Q: The target is venom toxin OcyC11 from Opisthacanthus cayaporum: NIPGTCRTHTGIILLSGEEWKDPNHCSTYRCSIFDGEAELEGVTCAAYHVPPHCRLVSAANELYPQCCPTVICSDKSR

The starting antibody Fv, numbered sequentially along each chain, is: VH: QVQLVQSGAEVKKPGASVKVSCKASGYTFTTYNINWMRQAPGQGLEWMGWINPKTGETKYADKFQGRVTFTLDTSISTAYMELSRLRSDDTAVYYCARGGGFGSPWDYWGQGTLVTVSS VL: DVVMTQSPLSLPVTLGQPASISCRSSQSLQLPGISAKLHWYLQKPGQSPQLLIYKASNRASGVPDRFSGSGSGTDFTLKISRVEAEDVGVYYCMQTLFYPQTFGQGTKLEIK

This is the structural model for those sequences.
């Protein structure tokens, strides 16, 4: 491994502070320094509880966080 | 030598607001996010959100959206958390902690600030 | 929210004996190419939490090697090979992959 860099699962090399948004998983990754070493960090969309009469709607062809699903509920959802 | 020092305990009435400060030292303030958590008596820990001191960007847990505001005074390396419309179930010890963002662990925590909300 | 479930909730241990704490998440904490976003904290009596283990298995700076973490996906374990008196407190697992970040309910370790 090259000091101060991170490698994504797709082979992309990130310098410290650089971010890569994964188009296939609605997640984002950043190469960060923690405890003196470069570490690849990542987050993804929130896990949602979807109440009855609600649904998840996501935006195709967007990157994190715009690709994250939104809970949409009907006024008559009961 | 990294240290986060929080403001002192507060006693508040329902409906009031509280503002807790978190002063950082021993590192470059703008390089780490500040996370805010709380721990109700006898309960576990609950994440409230974070603020990025470099950009001012905030993320609030949905439960607190609309009631909590994070602010900064970078000239004195201090973050603030203000919680409004207090209820008795907001009684808790409030903590700040630094983290690298993007799901980094939180390595240094403040000492905690007890906020008591009673009628 | 991702639910983090710890077991046991109360853990009396004889000094010098091993201890083990389980943490299960309601969703996988794994993203492609990175270690699981599961961390362990110890809150000693009267203190704020301190980081013990990050990304499932990495000891934080200054943490004795008698502490170890393992696991992946949804199942994680913290082990203490020989419990010392200073290990008393409440242990929490925390996930940081999903917002909101969430903690387990805590495991209170006591010397019996």
């Amino acid at each position: 491994n090259i000091p101060g860099t991170c490698r994504t699962h797709t082979g992309i090399i990130l310098l410290s502070g650089e971010e890569w948004k994964d188009p296939n998983h609605c997640s984002t990754y950043r190469c960060s320094i923690f405890d003196g070493e470069a570490e690849l960090e990542g987050v993804t969309c929130a896990a949602y509880h979807v109440p009855p009469h609600c649904r998840l709607v996501s935006a195709a062809n967007e990157l994190y966080p715009q690709c994250c699903p939104t809970v949409i509920c009907s006024d008559k959802s009961r | 030598q990294v240290q986060l020092v929080q403001s002192g305990a507060e006693v508040k009435k329902p409906g009031a607001s509280v503002k807790v400060s978190c002063k950082a030292s021993g590192y470059t303030f703008t390089t780490y996010n500040i996370n805010w958590m709380r721990q109700a008596p006898g309960q576990g820990l609950e994440w409230m959100g974070w603020i990025n001191p470099k950009t001012g960007e905030t993320k609030y847990a949905d439960k607190f959206q609309g009631r909590v505001t994070f602010t900064l005074d970078t000239s004195i390396s201090t973050a603030y958390m203000e919680l409004s419309r207090l209820r008795s179930d907001d009684t808790a010890v409030y903590y700040c902690a630094r983290g690298g963002g993007f799901g980094s662990p939180w390595d240094y925590w403040g000492q905690g600030t007890l906020v008591t909300v009673s009628s | 929210d991702v639910v983090m479930t710890q077991s046991p909730l109360s853990l009396p241990v004889t000094l010098g004996q091993p201890a083990s704490i389980s943490c299960r998440s309601s969703q996988s904490l794994q993203l492609p190419g990175i270690s699981a976003k599961l961390h362990w904290y110890l809150q000693k009596p009267g203190q704020s939490p301190q980081l013990l283990i990050y990304k499932a298995s990495n000891r934080a700076s200054g943490v004795p090697d008698r502490f170890s973490g393992s696991g992946s996906g949804t199942d994680f374990t913290l082990k203490i090979s020989r419990v010392e008196a200073e290990d008393v407190g409440v242990y929490y697992c925390m996930q940081t992959l999903f917002y909101p970040q969430t903690f387990g309910q805590g495991t209170k370790l006591e010397i019996k």

A: Every structure and binding outcome here comes from prediction rather than measurement.

Q: Does heavy G100P damage the interface?

A: No, it likely benefits binding. The start has no reliable pose, whereas this mutant docks with the backbone of heavy P100 hydrogen-bonded to target R30. Proline may help by stiffening CDR-H3. This becomes the working design.

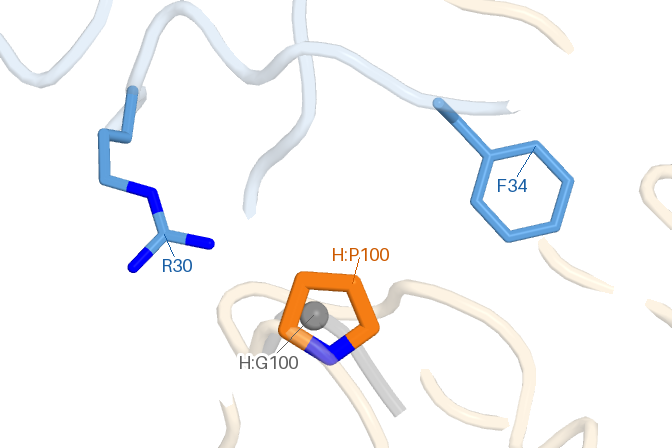
Heavy G100P near target R30 and F34, with the old side chain gray, the new one orange and target residues blue. These views use one predicted model apiece and draw its polar contacts as dashes; the text goes by what most predictions agree on, which may be fewer bonds.

Q: How does heavy N33F affect affinity?

A: Predicted affinity increases, and the mutation is kept. This CDR-H1 asparagine has no stable target contact, while phenylalanine rests against target R30. Aromatic rings pair well with arginine, which may explain the gain.

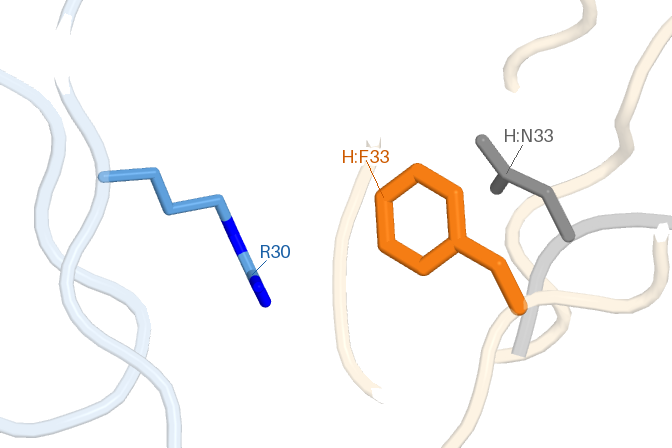
Heavy N33F beside target R30.

Q: Does light I34V improve on the working design?

A: No, predicted affinity is comparable, so isoleucine stays. Both side chains lie against target Y29 and L40 from CDR-L1. Valine also touches target E41, to no evident advantage.

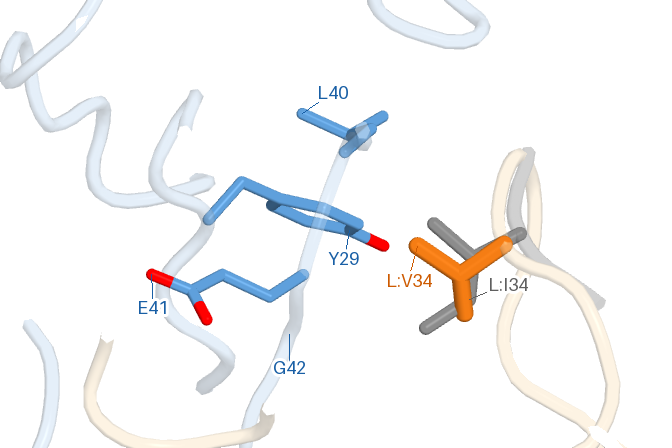
Light I34V with target Y29, L40, E41 and G42.

Q: Does heavy P100A leave binding intact?

A: No, it is predicted to impair binding, so proline stays. Alanine keeps the backbone bond to target R30 and contact with F34, but loses target S32 and I33. Proline beats both glycine and alanine, suggesting that its ring supplies useful shape and rigidity.

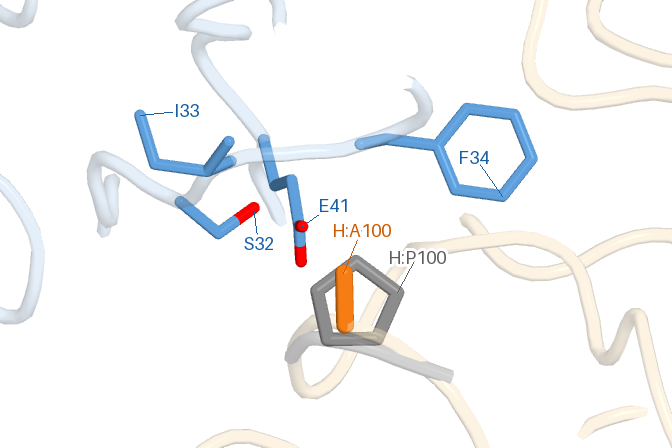
Heavy P100A with target S32, I33, F34 and E41.

Q: Is light Y54L expected to enhance or reduce affinity?

A: It is expected to reduce it, and is dropped. Either framework residue touches target F34, but with leucine, heavy P100 loses target S32 and I33, and heavy D107 sits near the like-charged target D35. The aromatic ring may seat this region better.

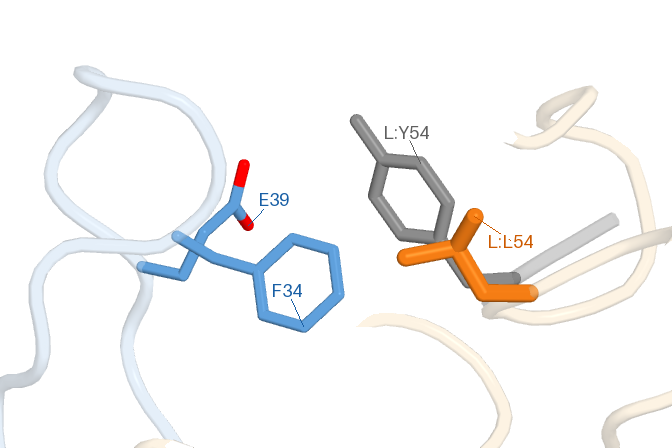
Light Y54L near target F34 and E39.

Q: What happens to binding with light Q27L/Y99L?

A: It likely falls sharply, and neither mutation is kept. In the working design, light Q27 in CDR-L1 touches target A46 and A47 and hydrogen-bonds to the latter's backbone, while light Y99 in CDR-L3 covers target V43. The mutant has no dependable pose, and the two effects cannot be separated.

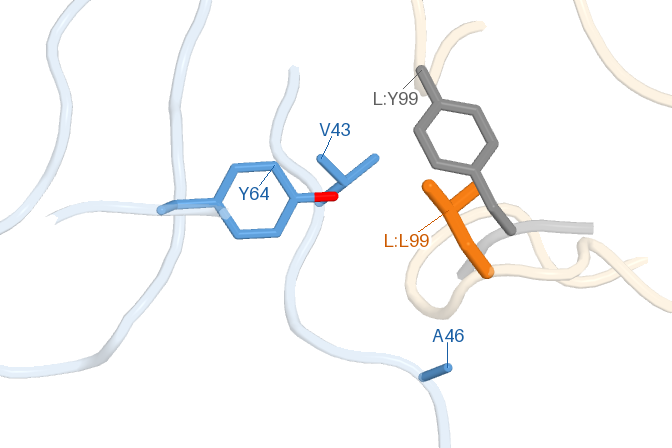
Light Y99L with target V43, A46 and Y64.

Q: Does light K55Y harm the interface?

A: No, binding likely holds, though lysine stays. A salt bridge from CDR-L2 to target E39 gives way to tyrosine packing against the same residue, apparently an even trade.

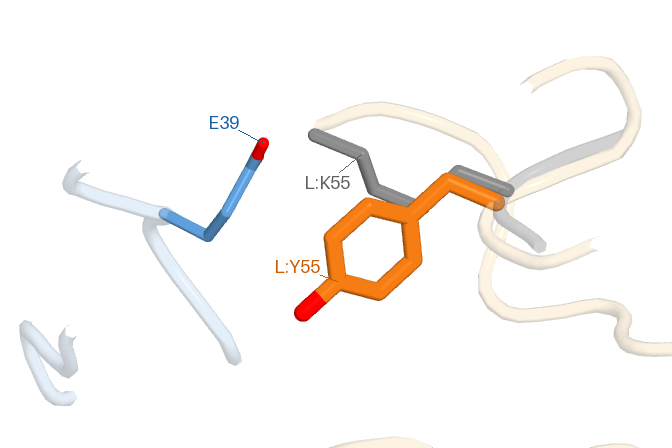
Light K55Y beside target E39.

Q: What is the effect of heavy Y32F/light L97T on affinity?

A: None is discernible in the prediction, so neither is adopted. Heavy Y32 only grazes target I33, leaving little to lose. Light T97 gives up leucine's packing against target V43 and T44 but keeps the backbone-to-backbone bond with T44, which needs no particular side chain.

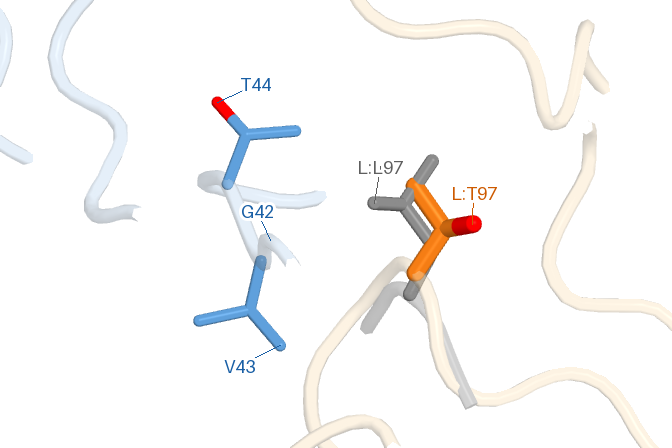
Light L97T with target G42, V43 and T44.

Q: Does heavy G103A/light I34V show enhanced affinity over the working design?

A: Yes, predicted affinity is enhanced, and both are carried forward. Heavy G103 in CDR-H3 only brushes target E41 and V43, whereas alanine makes a backbone hydrogen bond to E41. Light V34 also adds contact with target E41. Valine alone was neutral, so the gain seems to need alanine, alone or in combination. Glycine makes the same bond in that neutral mutant, so alanine may instead help by steadying the loop.

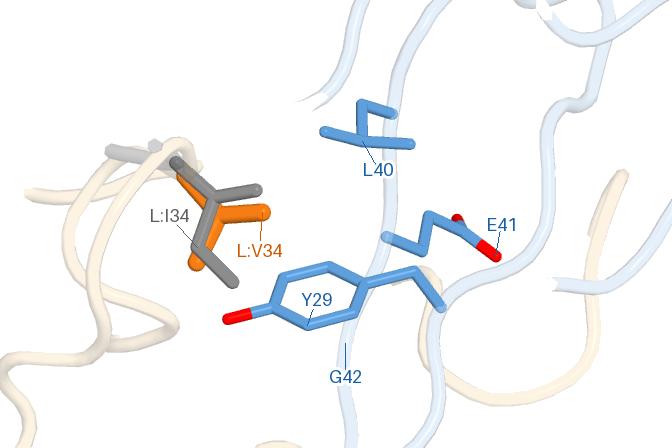
Light I34V in the double mutant, with target Y29, L40, E41 and G42.

Q: Does light K37S leave binding intact?

A: Yes, and it is predicted to improve it, so serine joins the working design. The CDR-L1 lysine leans on target E41, while serine makes no lasting contact. Heavy F33 and P100 recover contacts with target R30 and S32 that the previous step had cost. Removing bulk may let the loops settle, although the contacts alone don't establish why.

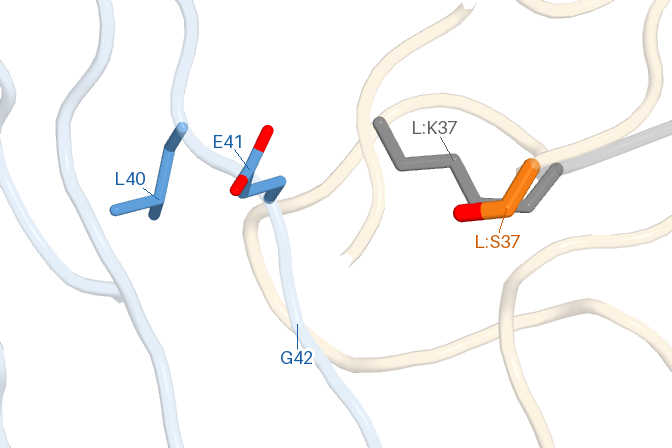
Light K37S near target L40, E41 and G42.

Q: Should light G33F raise or lower affinity?

A: Neither is expected, and glycine stays. It scarcely reaches target H9 and L40, whereas phenylalanine lies against target T8 and H9. That gain may be offset as light P32 loses its bond to target Y29 and light K55 its salt bridge to target E39.

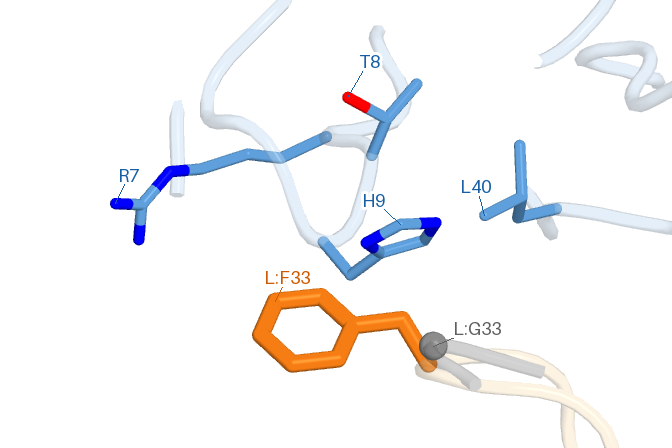
Light G33F with target R7, T8, H9 and L40.

Q: What happens to binding in the light P32Y mutant?

A: It likely drops steeply, so proline stays. Light P32 sits against target H9 and hydrogen-bonds through its backbone to target Y29. With tyrosine, no trustworthy pose emerges. The larger residue may not fit, or CDR-L1 may need proline's constraint.

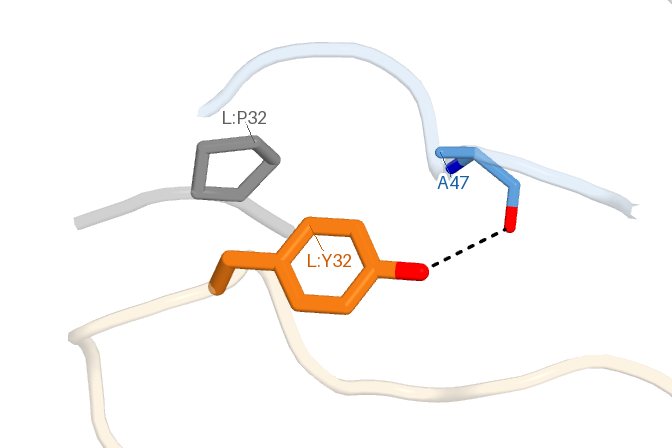
Light P32Y near target A47, with the old binder laid onto the new pose.

Q: Does heavy F102L damage the interface?

A: No, binding likely holds, though phenylalanine is retained. From CDR-H3, its ring reaches target E19, T28, Y29, R30, E41, G42 and V43. Leucine keeps target R30, E41 and V43, plus the backbone bond to E41, so a smaller hydrophobic residue seems sufficient.

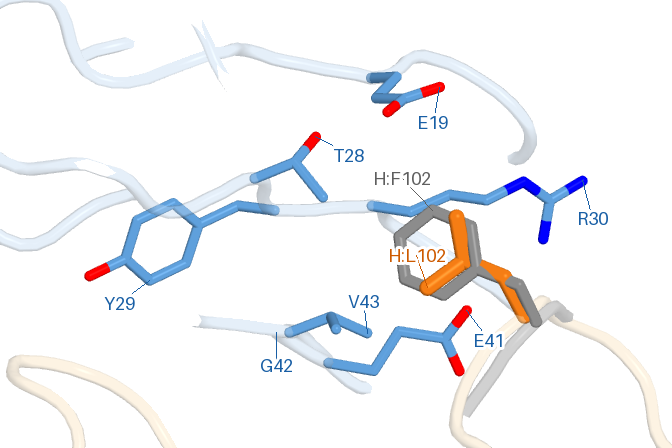
Heavy F102L among target E19, T28, Y29, R30, E41, G42 and V43.

Q: How does heavy F102H/light K55F affect affinity?

A: Predicted affinity decreases greatly, and the pair is discarded. No reliable pose remains. The mutations put a polar ring in heavy F102's broad packing site and remove the light K55 amine, which pairs with target E39 and bonds to the backbone of target L40. Each position has tolerated another substitution, and neither mutation can be singled out.

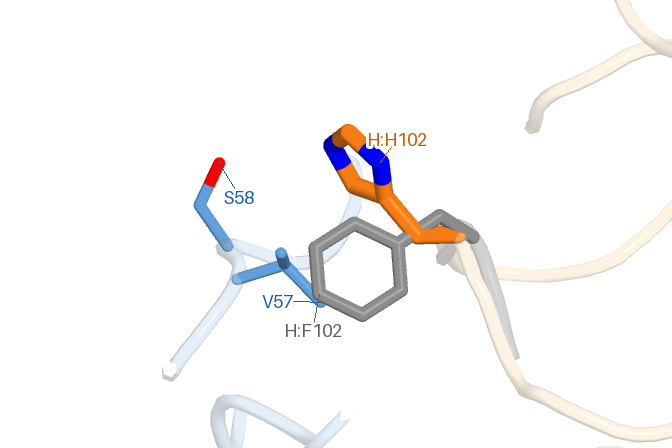
Heavy F102H near target V57 and S58, with the old binder laid onto the new pose.

Q: Does light V34I/F98H bind more tightly than the working design?

A: No, it is predicted to be comparable, and is set aside. Isoleucine meets target Y29, L40 and E41 just as valine does. In CDR-L3, histidine exchanges phenylalanine's packing against target T44, C45 and A46 for a hydrogen bond to the C45 backbone.

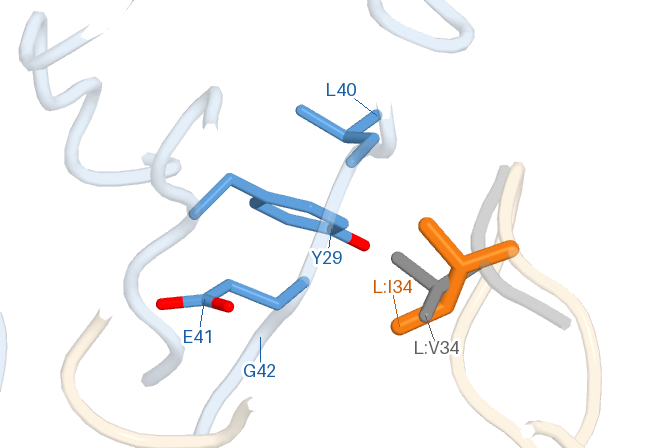
Light V34I with target Y29, L40, E41 and G42.

Q: Does light F98H alone leave binding intact?

A: Yes, modelled binding is essentially untouched, and phenylalanine stays. Histidine again bonds to the backbone of target C45, suggesting that a polar contact can stand in for hydrophobic packing on this target loop.

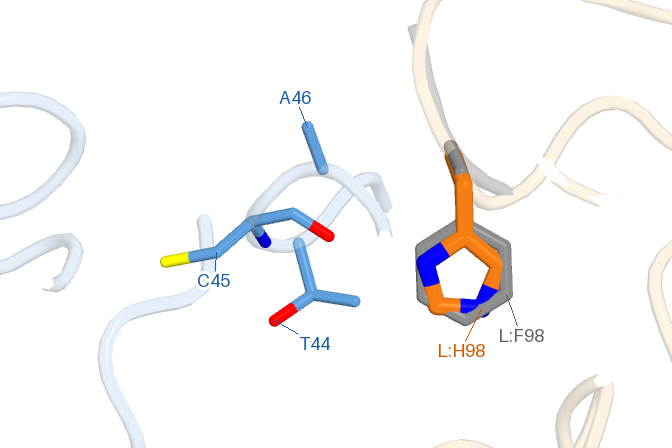
Light F98H beside target T44, C45 and A46.

Q: Is light L97S expected to enhance or reduce affinity?

A: It is expected to do neither, so leucine stays. Like threonine, serine loses the packing against target T44 but preserves the backbone bond. Heavy F33 and P100 also lose contacts with target R30 and S32, while heavy E57 gains a salt bridge to R30, so that arginine seems to accept alternative partners.

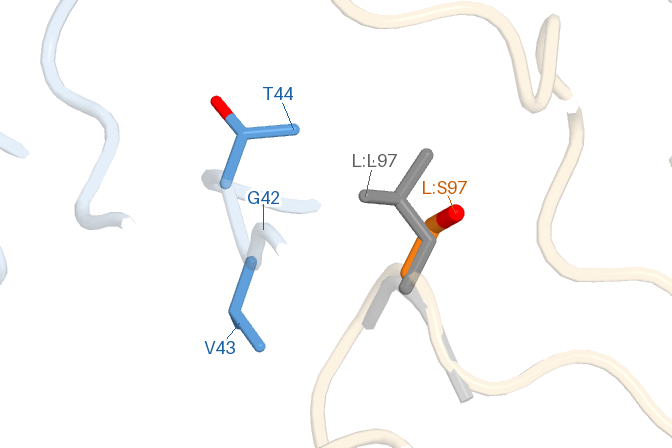
Light L97S with target G42, V43 and T44.

Q: Which design ranks highest overall?

A: The one carrying heavy N33F/G100P/G103A and light I34V/K37S. It has a confidently modelled interface and is predicted to bind far better than the start: VH: QVQLVQSGAEVKKPGASVKVSCKASGYTFTTYFINWMRQAPGQGLEWMGWINPKTGETKYADKFQGRVTFTLDTSISTAYMELSRLRSDDTAVYYCARGPGFASPWDYWGQGTLVTVSS VL: DVVMTQSPLSLPVTLGQPASISCRSSQSLQLPGVSASLHWYLQKPGQSPQLLIYKASNRASGVPDRFSGSGSGTDFTLKISRVEAEDVGVYYCMQTLFYPQTFGQGTKLEIK

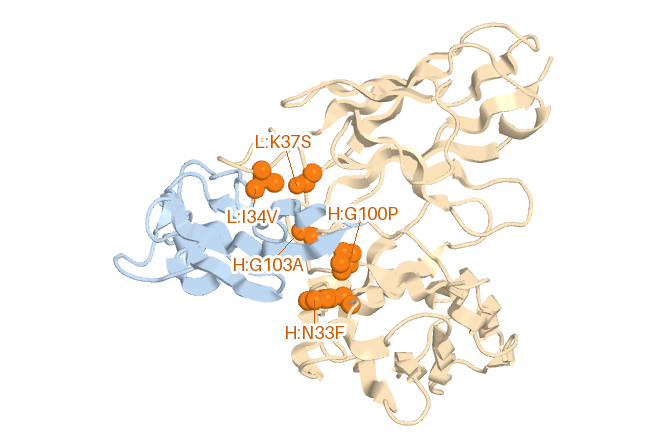
The final complex, with the target pale blue, the binder pale orange and side chains that differ from the start as orange spheres.

Q: What does this target want from a binder?

A: The predictions favor hydrophobic packing and backbone hydrogen bonds along target Y29 to F34 and E39 to T44. On the heavy chain, they favor an aromatic ring at 33 against target R30, proline at 100, phenylalanine or leucine at 102, and alanine at 103, which was only tried alongside light V34 or a further mutation. On the light chain, they favor proline at 32, a branched hydrophobic residue at 34, a small serine at 37 and tyrosine at 54 against target F34. Light 97 seems to contribute mainly its backbone, light 55 accepts lysine or tyrosine, and light 98 accepts phenylalanine or histidine.

They disfavor glycine or alanine at heavy 100 and leucine at light 54. The largest predicted losses come from light P32Y, light Q27L/Y99L and heavy F102H/light K55F.